Substitutions at the interface of a minibinder with Tai4

The surface covered by this binder is a patchwork of helices and loops, where aromatic and small aliphatic side chains lie among charged groups and exposed backbone. It belongs to Tai4, a type VI secretion system amidase immunity protein from Gammaproteobacteria. The binder is an 87-residue miniprotein with three helices.

Target sequence: MAHTNMTGRAWLLALCAVSSSSALAVDFAAAREQQFKQACMTDATVAAGQREALCRCVFEAFAYGGDTRFGITDVLALDARVWEAPDQRLPKSALGDNVRSIRQACVRESAR

Starting binder: MSEREQLERKLKAYQKALENDQTFLKARRFREAGGGRGTSAEARELRRDYEDFKDAYAGRYSDAQIEQLIEQVKQQIAQVRAQLAAL

Co-folded model of the target and the binder:
């Protein structure tokens, strides 16, 4: 297990699990961010040094971008193995096209 | 980023999730009720919403499971709102 699983009740009290004042709401957003990152970081089609910046870019666009039709929970519904080779495995659909477009922009940004 | 800004970003993300869960469930129920009849703007929008969201939901979740996702995200929204109110 990458982390100790907390029940839904325990996640609702996640403020007690974070002793740092800077991470007050970490459990709600952190769980979704960590779930996405675990899948996205398996991407073998980009250099290992680029992956974290790429995955953060994609996450922020879908979690907090106002301009995407789909949100991060829609993206999390994709099979996690999609992220091993997104160019080949993203579905040919509105969701897959949106993710592909955002990821392409993020690949360019994360390459500097 | 301030504690308030972090909570507001989280709230935005959960509100999007709720909106999309509700959008697909409504579109799927319209389709299940025989939604091939209408030529109205609403009927066309519902059919488009089904097609747009089906990869995220169809084949993955039943209607009852989507209702459960909706309930869970509503609880998360209420918790974030309570945290914001306490600042």
């Amino acid at each position: 297990m990458a982390h100790t699983n907390m029940t839904g009740r325990a996640w609702l009290l996640a403020l007690c699990a974070v002793s740092s004042s800077s991470a007050l709401a970490v459990d709600f957003a952190a769980a979704r961010e960590q779930q996405f990152k675990q899948a996205c970081m398996t991407d073998a089609t980009v250099a290992a040094g680029q992956r974290e910046a790429l995955c953060r870019c994609v996450f922020e666009a879908f979690a907090y971008g106002g301009d995407t039709r789909f949100g991060i929970t829609d993206v999390l519904a994709l099979d996690a193995r999609v992220w091993e080779a997104p160019d080949q495995r993203l579905p040919k659909s509105a969701l897959g096209d949106n993710v592909r477009s955002i990821r392409q922009a993020c690949v360019r940004e994360s390459a500097r | 980023m301030s504690e308030r800004e972090q909570l507001e970003r989280k709230l935005k993300a959960y509100q999007k999730a709720l909106e999309n869960d509700q959008t697909f469930l409504k579109a799927r129920r319209f389709r299940e009720a025989g939604g091939g009849r209408g030529t109205s703007a609403e009927a066309r929008e519902l059919r488009r919403d089904y097609e747009d969201f089906k990869d995220a939901y169809a084949g993955r979740y039943s209607d009852a499971q989507i209702e459960q996702l909706i309930e869970q995200v509503k609880q998360q929204i209420a918790q974030v709102r309570a945290q914001l109110a306490a600042l």

Every structure and every effect on binding described here is a computed estimate, and none has been measured. Each mutant is made from the best design so far, called the reference, and compared with it. Substitutions are always in the binder and carry forward only when a mutant becomes the reference.

The first substitution is Arg9Lys, in helix 1, where the arginine forms a salt bridge with target Glu60 and rests against Tyr64. The mutant is predicted to bind about as well as the reference. In a shifted pose, the lysine keeps Tyr64 but loses the bridge, and binder Ala17 leaves target Thr73. The bridge itself seems dispensable when a long, positive side chain remains.

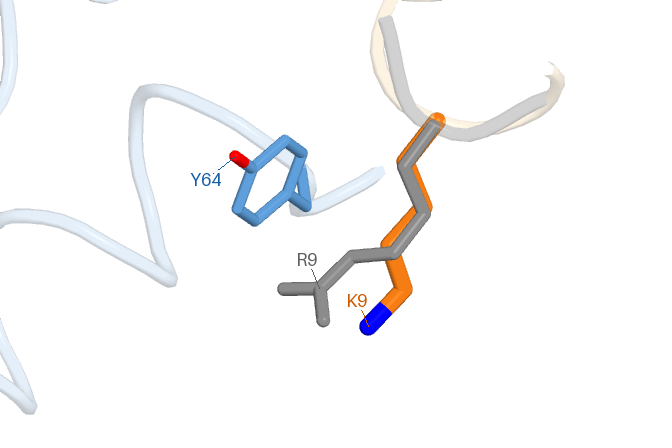
Arg9Lys beside target Tyr64, with the old binder laid onto the new pose, the old side chain gray, the new one orange and the target blue. Here and below, any dashes link polar atoms that lie close in one sampled model; the text follows the consensus of the predictions, so the two can differ.

Phe53Met replaces a helix 2 ring that lies against target Arg69, Phe70 and Asp74. Relative to the reference, it greatly weakens the predicted association. The mutant cannot be placed reliably on the target; a flexible methionine may be a poor stand-in for a broad, rigid ring.

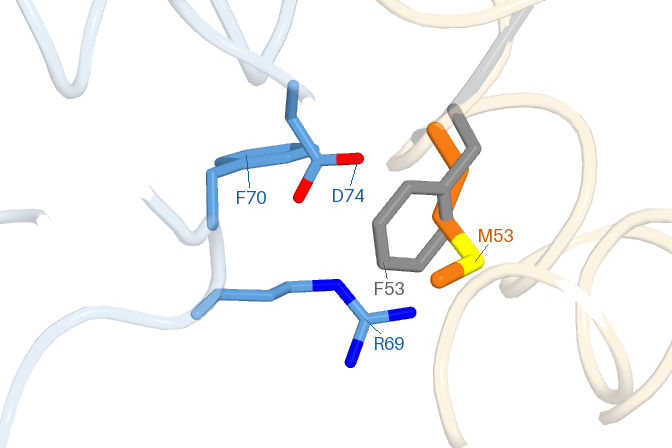
Phe53Met laid onto the earlier pose, with target Arg69, Phe70 and Asp74.

Arg9Ile/Lys10Arg/Ala17Val alters helix 1 where Arg9 meets target Glu60 and Tyr64, Lys10 meets Phe28 and Ala29, and Ala17 meets Thr73. Set against the reference, its computed binding is inferior. No dependable pose emerges, and the loss cannot be assigned to any one substitution.

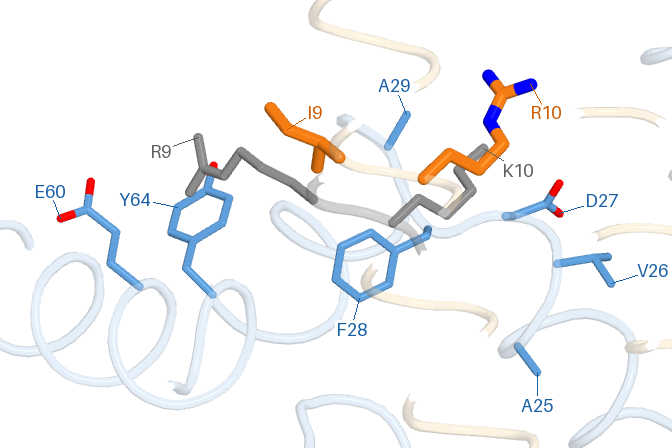
Lys10Arg and Arg9Ile near target Phe28, Ala29, Glu60 and Tyr64.

Arg9Ala cuts back the side chain that reaches target Glu60 and Tyr64. The prediction marks this as probably a worse binder. The pose moves, and alanine still touches Tyr64 but makes no salt bridge. Since lysine also lacks the bridge, lost length or charge is the likelier cause.

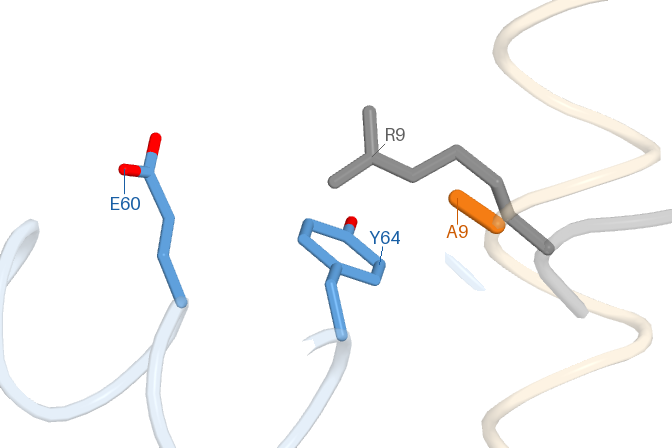
Arg9Ala with target Glu60 and Tyr64.

Arg9His offers the same target residues, Glu60 and Tyr64, an imidazole ring. This form is expected to grip the target less tightly. Its placement is uncertain, but histidine is shorter than arginine and mostly neutral, which fits a preference for a long, positive residue.

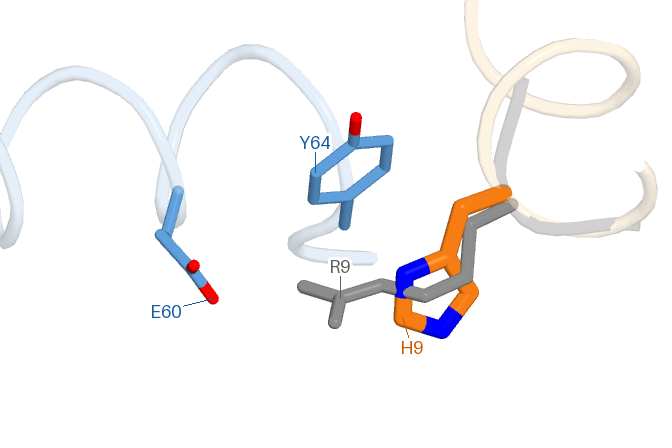
Arg9His laid onto the earlier pose, with target Glu60 and Tyr64.

Lys12Tyr/Val73Ala/Gln75Ala changes a helix 1 lysine that only grazes target Tyr64, along with two helix 3 residues that make no lasting target contact. The prediction is a far better binder, and it becomes the reference. In a shifted pose, Tyr12 lies across target Ala63, Tyr64 and Gly65 and hydrogen-bonds to the Gly65 backbone. The ring may help by covering surface that lysine leaves open, although this mutant alone cannot separate the three changes.

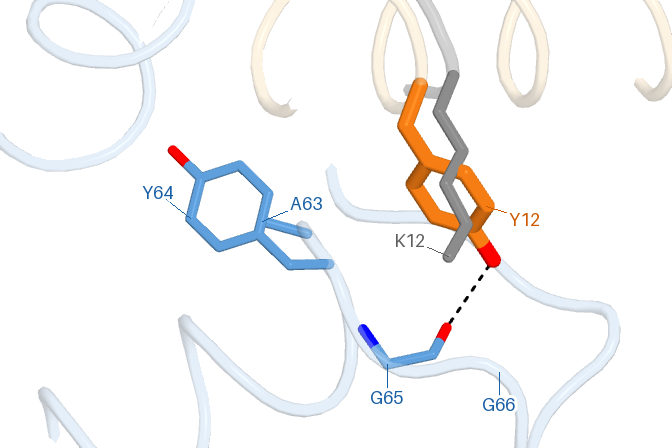
Lys12Tyr with target Ala63, Tyr64, Gly65 and Gly66.

Tyr12Lys takes that ring away from target Ala63, Tyr64 and Gly65 while keeping both new alanines. This mutant is predicted to be a much weaker binder than the reference. The pose shifts, Lys12 hydrogen-bonds to the target Tyr64 backbone, and binder Arg9 regains its bridge to Glu60. The reversal isolates position 12 and points to the tyrosine as the main source of the preceding gain.

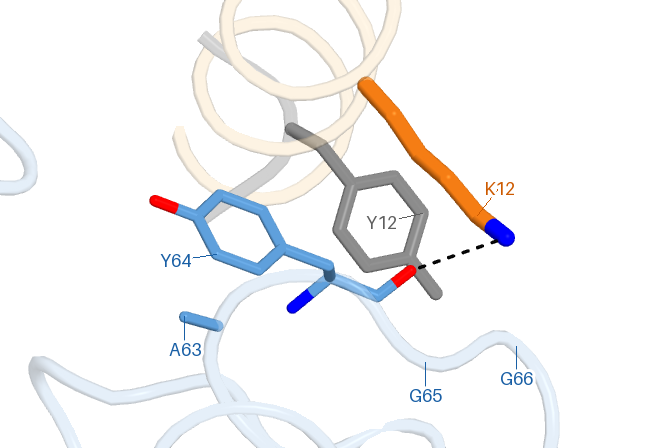
Tyr12Lys with target Ala63, Tyr64, Gly65 and Gly66.

Asp52Glu/Phe53Leu/Ala56Arg reworks helix 2. Asp52 pairs with target Arg69 and touches Phe70 and Ala94, Phe53 lies against Arg69, Phe70 and Asp74, and Ala56 meets Asp74. Together the substitutions sharply weaken the modelled association, leaving no trustworthy pose. Losing the ring would fit the methionine result, but crowding by the longer side chains is also possible.

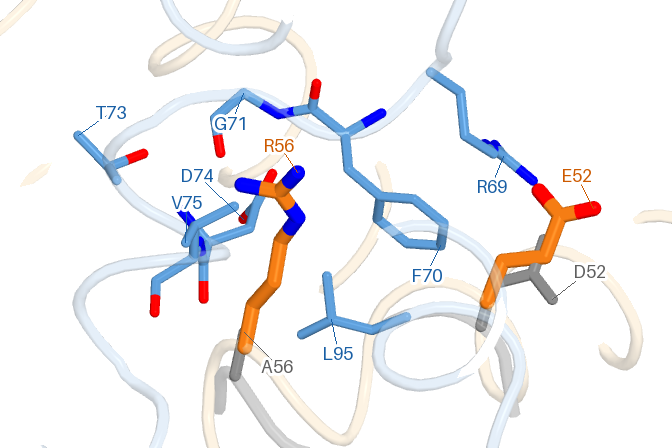
Ala56Arg and Asp52Glu laid onto the earlier pose, near target Arg69, Phe70 and Asp74.

Tyr14Trp/Lys16Asp changes a helix 1 tyrosine resting on target Phe28 and a lysine that touches Gly71 and hydrogen-bonds to the Thr68 backbone. Its predicted binding is far inferior to that of the reference, and its position is unresolved. Aspartate cannot donate lysine's hydrogen bond and tryptophan needs more room, so either could be responsible.

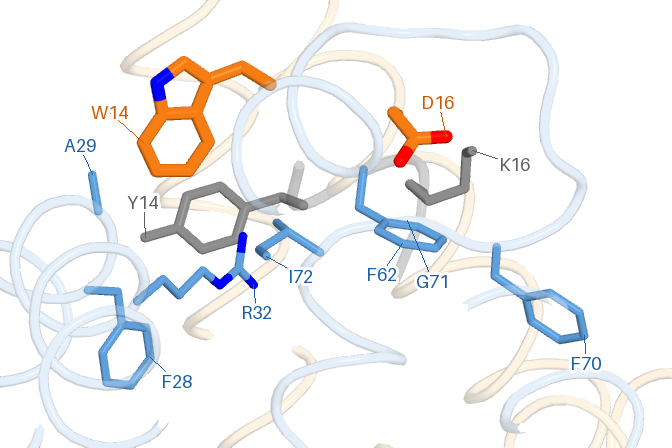
Lys16Asp and Tyr14Trp near target Phe28, Arg32, Phe70 and Gly71.

Asp52Asn/Gln83Ser neutralizes the aspartate paired with target Arg69 and shortens a helix 3 residue that brushes target Ser22. By prediction, this is probably a much worse binder. No reliable complex is obtained. The lost charge is the more plausible cause, though it is not tested alone.

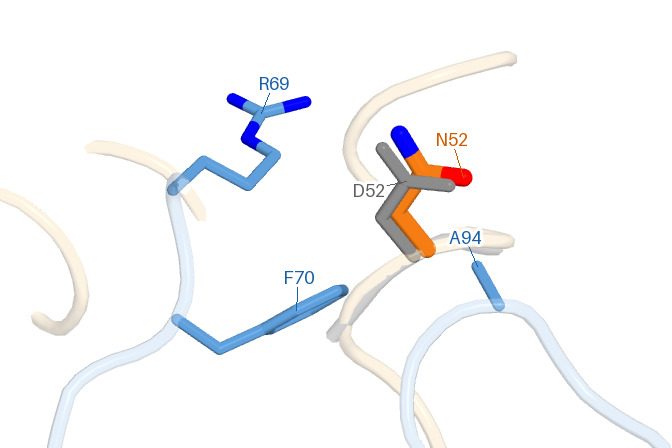
Asp52Asn laid onto the earlier pose, with target Arg69, Phe70 and Ala94.

Asp21Tyr replaces a helix 1 residue with no consistent target contact. This form is predicted to grip more tightly and becomes the reference. Tyr21 settles against target Thr73 and the pose adjusts: binder Asn20 now presses against Asp74, and binder Tyr57 hydrogen-bonds to that aspartate's side chain and backbone, while binder Asp52 leaves Ala94. The benefit may come from both the ring contact and better seating around target Asp74.

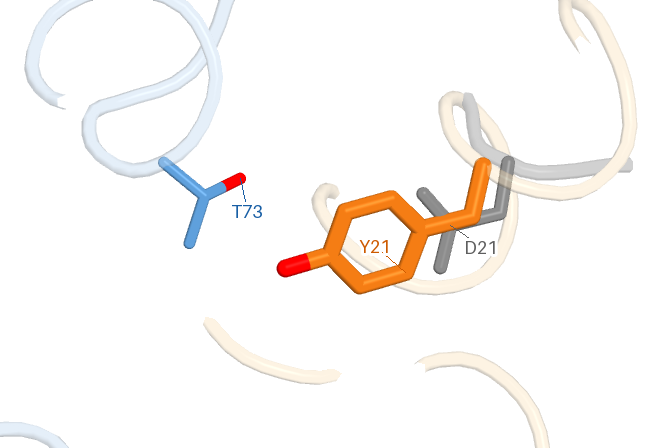
Asp21Tyr with target Thr73.

Tyr21Glu/Asp52Ser replaces the ring on target Thr73 and the aspartate that meets Arg69 and Phe70. The computed result is a far worse binder. Glu21 scarcely reaches Thr73, and Ser52 keeps Phe70 but loses the salt bridge. Binder Tyr12 and Tyr57 also lose contacts, and gains by Arg9, Tyr14 and Lys16 apparently do not compensate. Both substitutions may contribute.

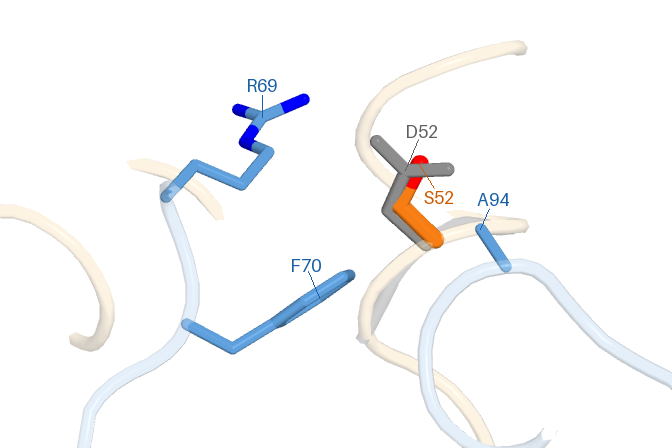
Asp52Ser with target Arg69, Phe70 and Ala94.

Arg9Leu/Phe53Asp/Gln72Ile involves every helix: Arg9 touches target Tyr64, Phe53 meets Arg69, Phe70 and Asp74, and Gln72 touches Leu24. The mutant is predicted to be a much weaker binder than the reference and has no settled placement. A carboxylate replacing the ring beside target Asp74 could cost packing and add repulsion, but the other changes may share the blame.

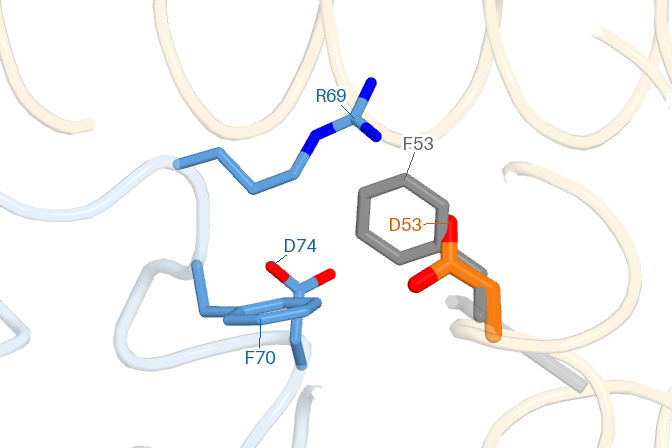
Phe53Asp laid onto the earlier pose, with target Arg69, Phe70 and Asp74.

Tyr21Arg exchanges the ring on target Thr73 for a flexible, positive side chain. Relative to the reference, it weakens the predicted association. Arginine only skims Thr73, and binder Tyr57 loses its contacts with target Ala77 and the Asp74 backbone. As aspartate and glutamate also make little contact from here, the site seems to prefer a ring to a charge of either sign.

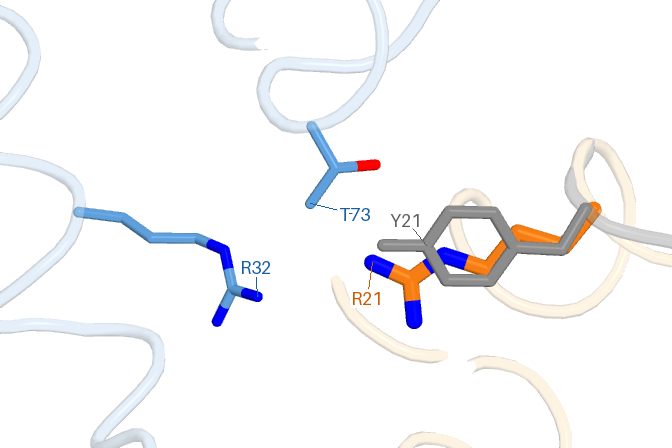
Tyr21Arg with target Arg32 and Thr73.

Asn20Tyr replaces a helix 1 amide that hydrogen-bonds to target Asp74 and the Arg69 backbone. Compared with the reference, its modelled binding is far inferior. No credible pose is found; the bulky ring probably cannot fit where the compact amide links these groups.

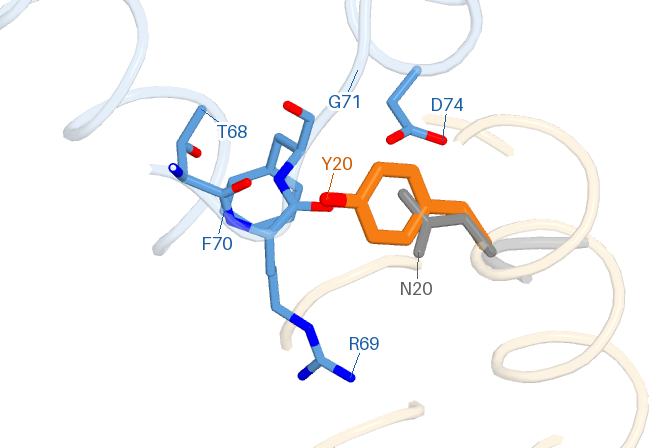
Asn20Tyr laid onto the earlier pose, near target Arg69, Phe70, Gly71 and Asp74.

Tyr12Lys/Ala13Leu removes the ring on target Ala63, Tyr64 and Gly65 and enlarges the neighboring alanine, which touches target Phe28. The prediction marks this as probably a better binder, and it becomes the reference. Lys12 makes no persistent contact, but Leu13 reaches among target Ala29, Ala63, Tyr64 and Ile72. Binder Arg9 recovers its bridge to Glu60, and binder Tyr14 gains contact with Ala29. Because Tyr12Lys alone is very costly in an earlier background, leucine probably compensates by filling an overlapping hydrophobic site.

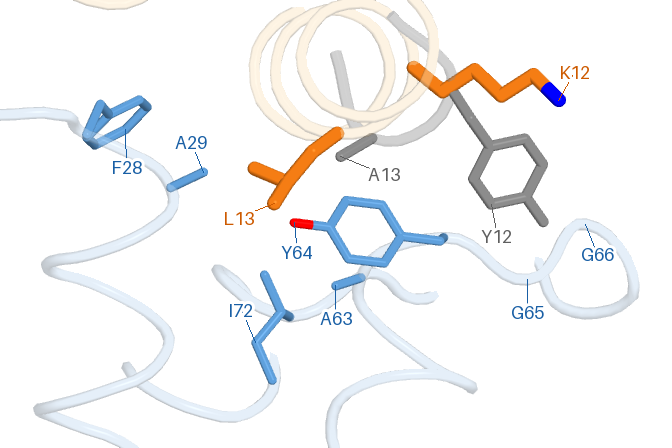
Ala13Leu and Tyr12Lys near target Ala29, Ala63, Tyr64 and Ile72.

Tyr21Trp/Arg60Ala enlarges the ring on target Thr73 and trims a helix 2 arginine that touches Ala77 and hydrogen-bonds to its backbone. This form is expected to grip about as tightly, so the reference stands. Trp21 keeps Thr73 and Ala60 loses touch with the target, while binder Tyr61 picks up Ala77 and binder Lys12 picks up Tyr64. Each change may be tolerated, or their effects may cancel.

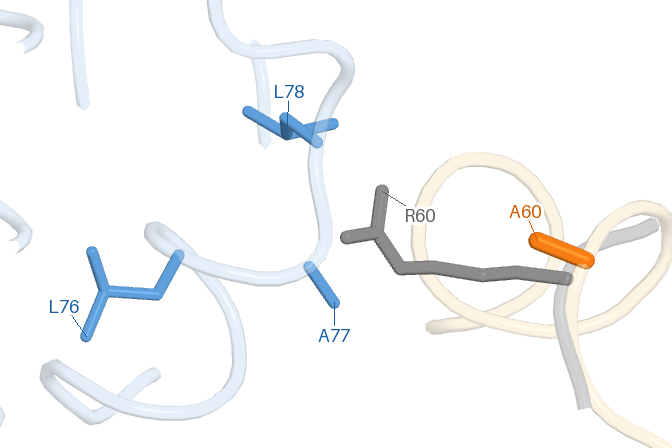
Arg60Ala with target Leu76, Ala77 and Leu78.

Tyr14Phe/Gln68His changes a tyrosine that lies on target Phe28 and Ala29 and hydrogen-bonds to the Ala29 backbone, plus a helix 3 residue without stable target contact. The prediction is essentially no change in binding, and the reference is kept. Phe14 preserves the packing without the hydrogen bond, suggesting that the ring matters more than the hydroxyl.

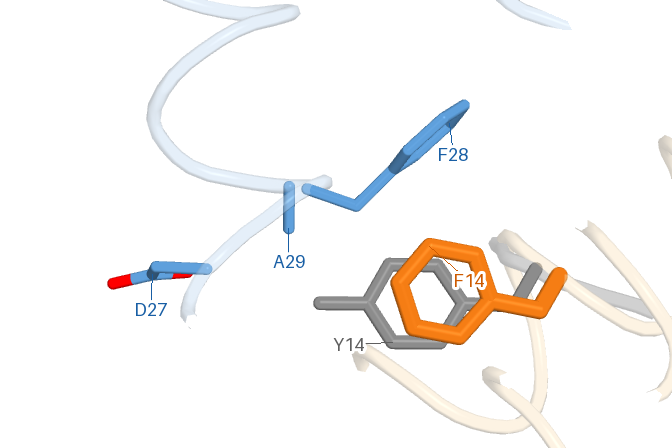
Tyr14Phe with target Asp27, Phe28 and Ala29.

Ala17Glu puts a charged side chain where a helix 1 methyl group meets target Thr73. The mutant is predicted to be a weaker binder than the reference. Glu17 forms a salt bridge with target Arg32 and a hydrogen bond to Thr73, but the pose shifts, and binder Lys16, Asn20 and Asp55 lose their packing against Arg69, Asp74 and Pro91, respectively. The new polar contacts may not repay the disturbed fit and the cost of stripping water from a carboxylate.

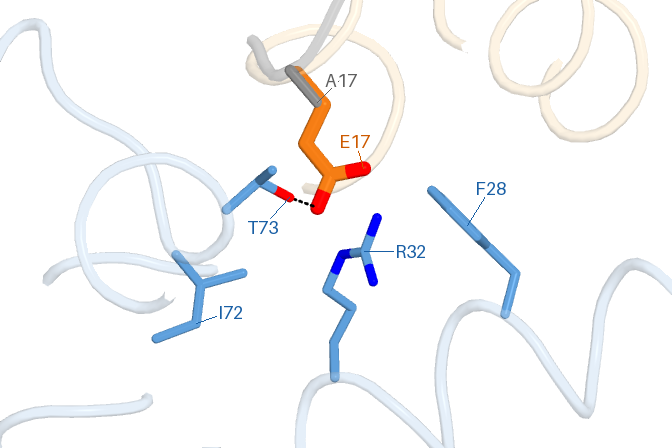
Ala17Glu with target Phe28, Arg32, Ile72 and Thr73.

The best design overall is therefore the reference established by Tyr12Lys/Ala13Leu. It differs from the start by Ala13Leu/Asp21Tyr/Val73Ala/Gln75Ala, with position 12 back to lysine. It is predicted to bind far better than the starting binder, and its interface is modelled with confidence.

Final binder: MSEREQLERKLKLYQKALENYQTFLKARRFREAGGGRGTSAEARELRRDYEDFKDAYAGRYSDAQIEQLIEQAKAQIAQVRAQLAAL

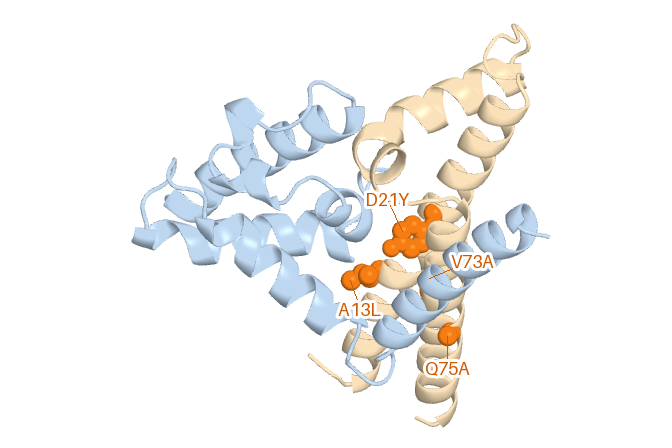
The whole final complex, with the target pale blue, the binder pale orange and the side chains that differ from the start as orange spheres.

Against this surface, the predictions favor hydrophobic cover for target Ala63 and Tyr64, from tyrosine at binder position 12 or, in the best design, leucine at 13 beside lysine at 12. Elsewhere on helix 1 they favor a long, positive residue at 9, a tyrosine or phenylalanine ring at 14 against target Phe28, a small residue at 17, asparagine at 20 and an aromatic ring at 21 over target Thr73. On helix 2 they favor Phe53 against target Arg69, Phe70 and Asp74. Binder Asp52, paired with target Arg69, and binder Lys16 also appear worth keeping, though that evidence comes only from combined substitutions.

The predictions argue against replacing the ring at 53, removing the charge at 52, adding bulk at 20, or placing glutamate at 17 or a charged residue at 21. They favor added nonpolar packing that preserves the polar network around target Arg69 and Asp74.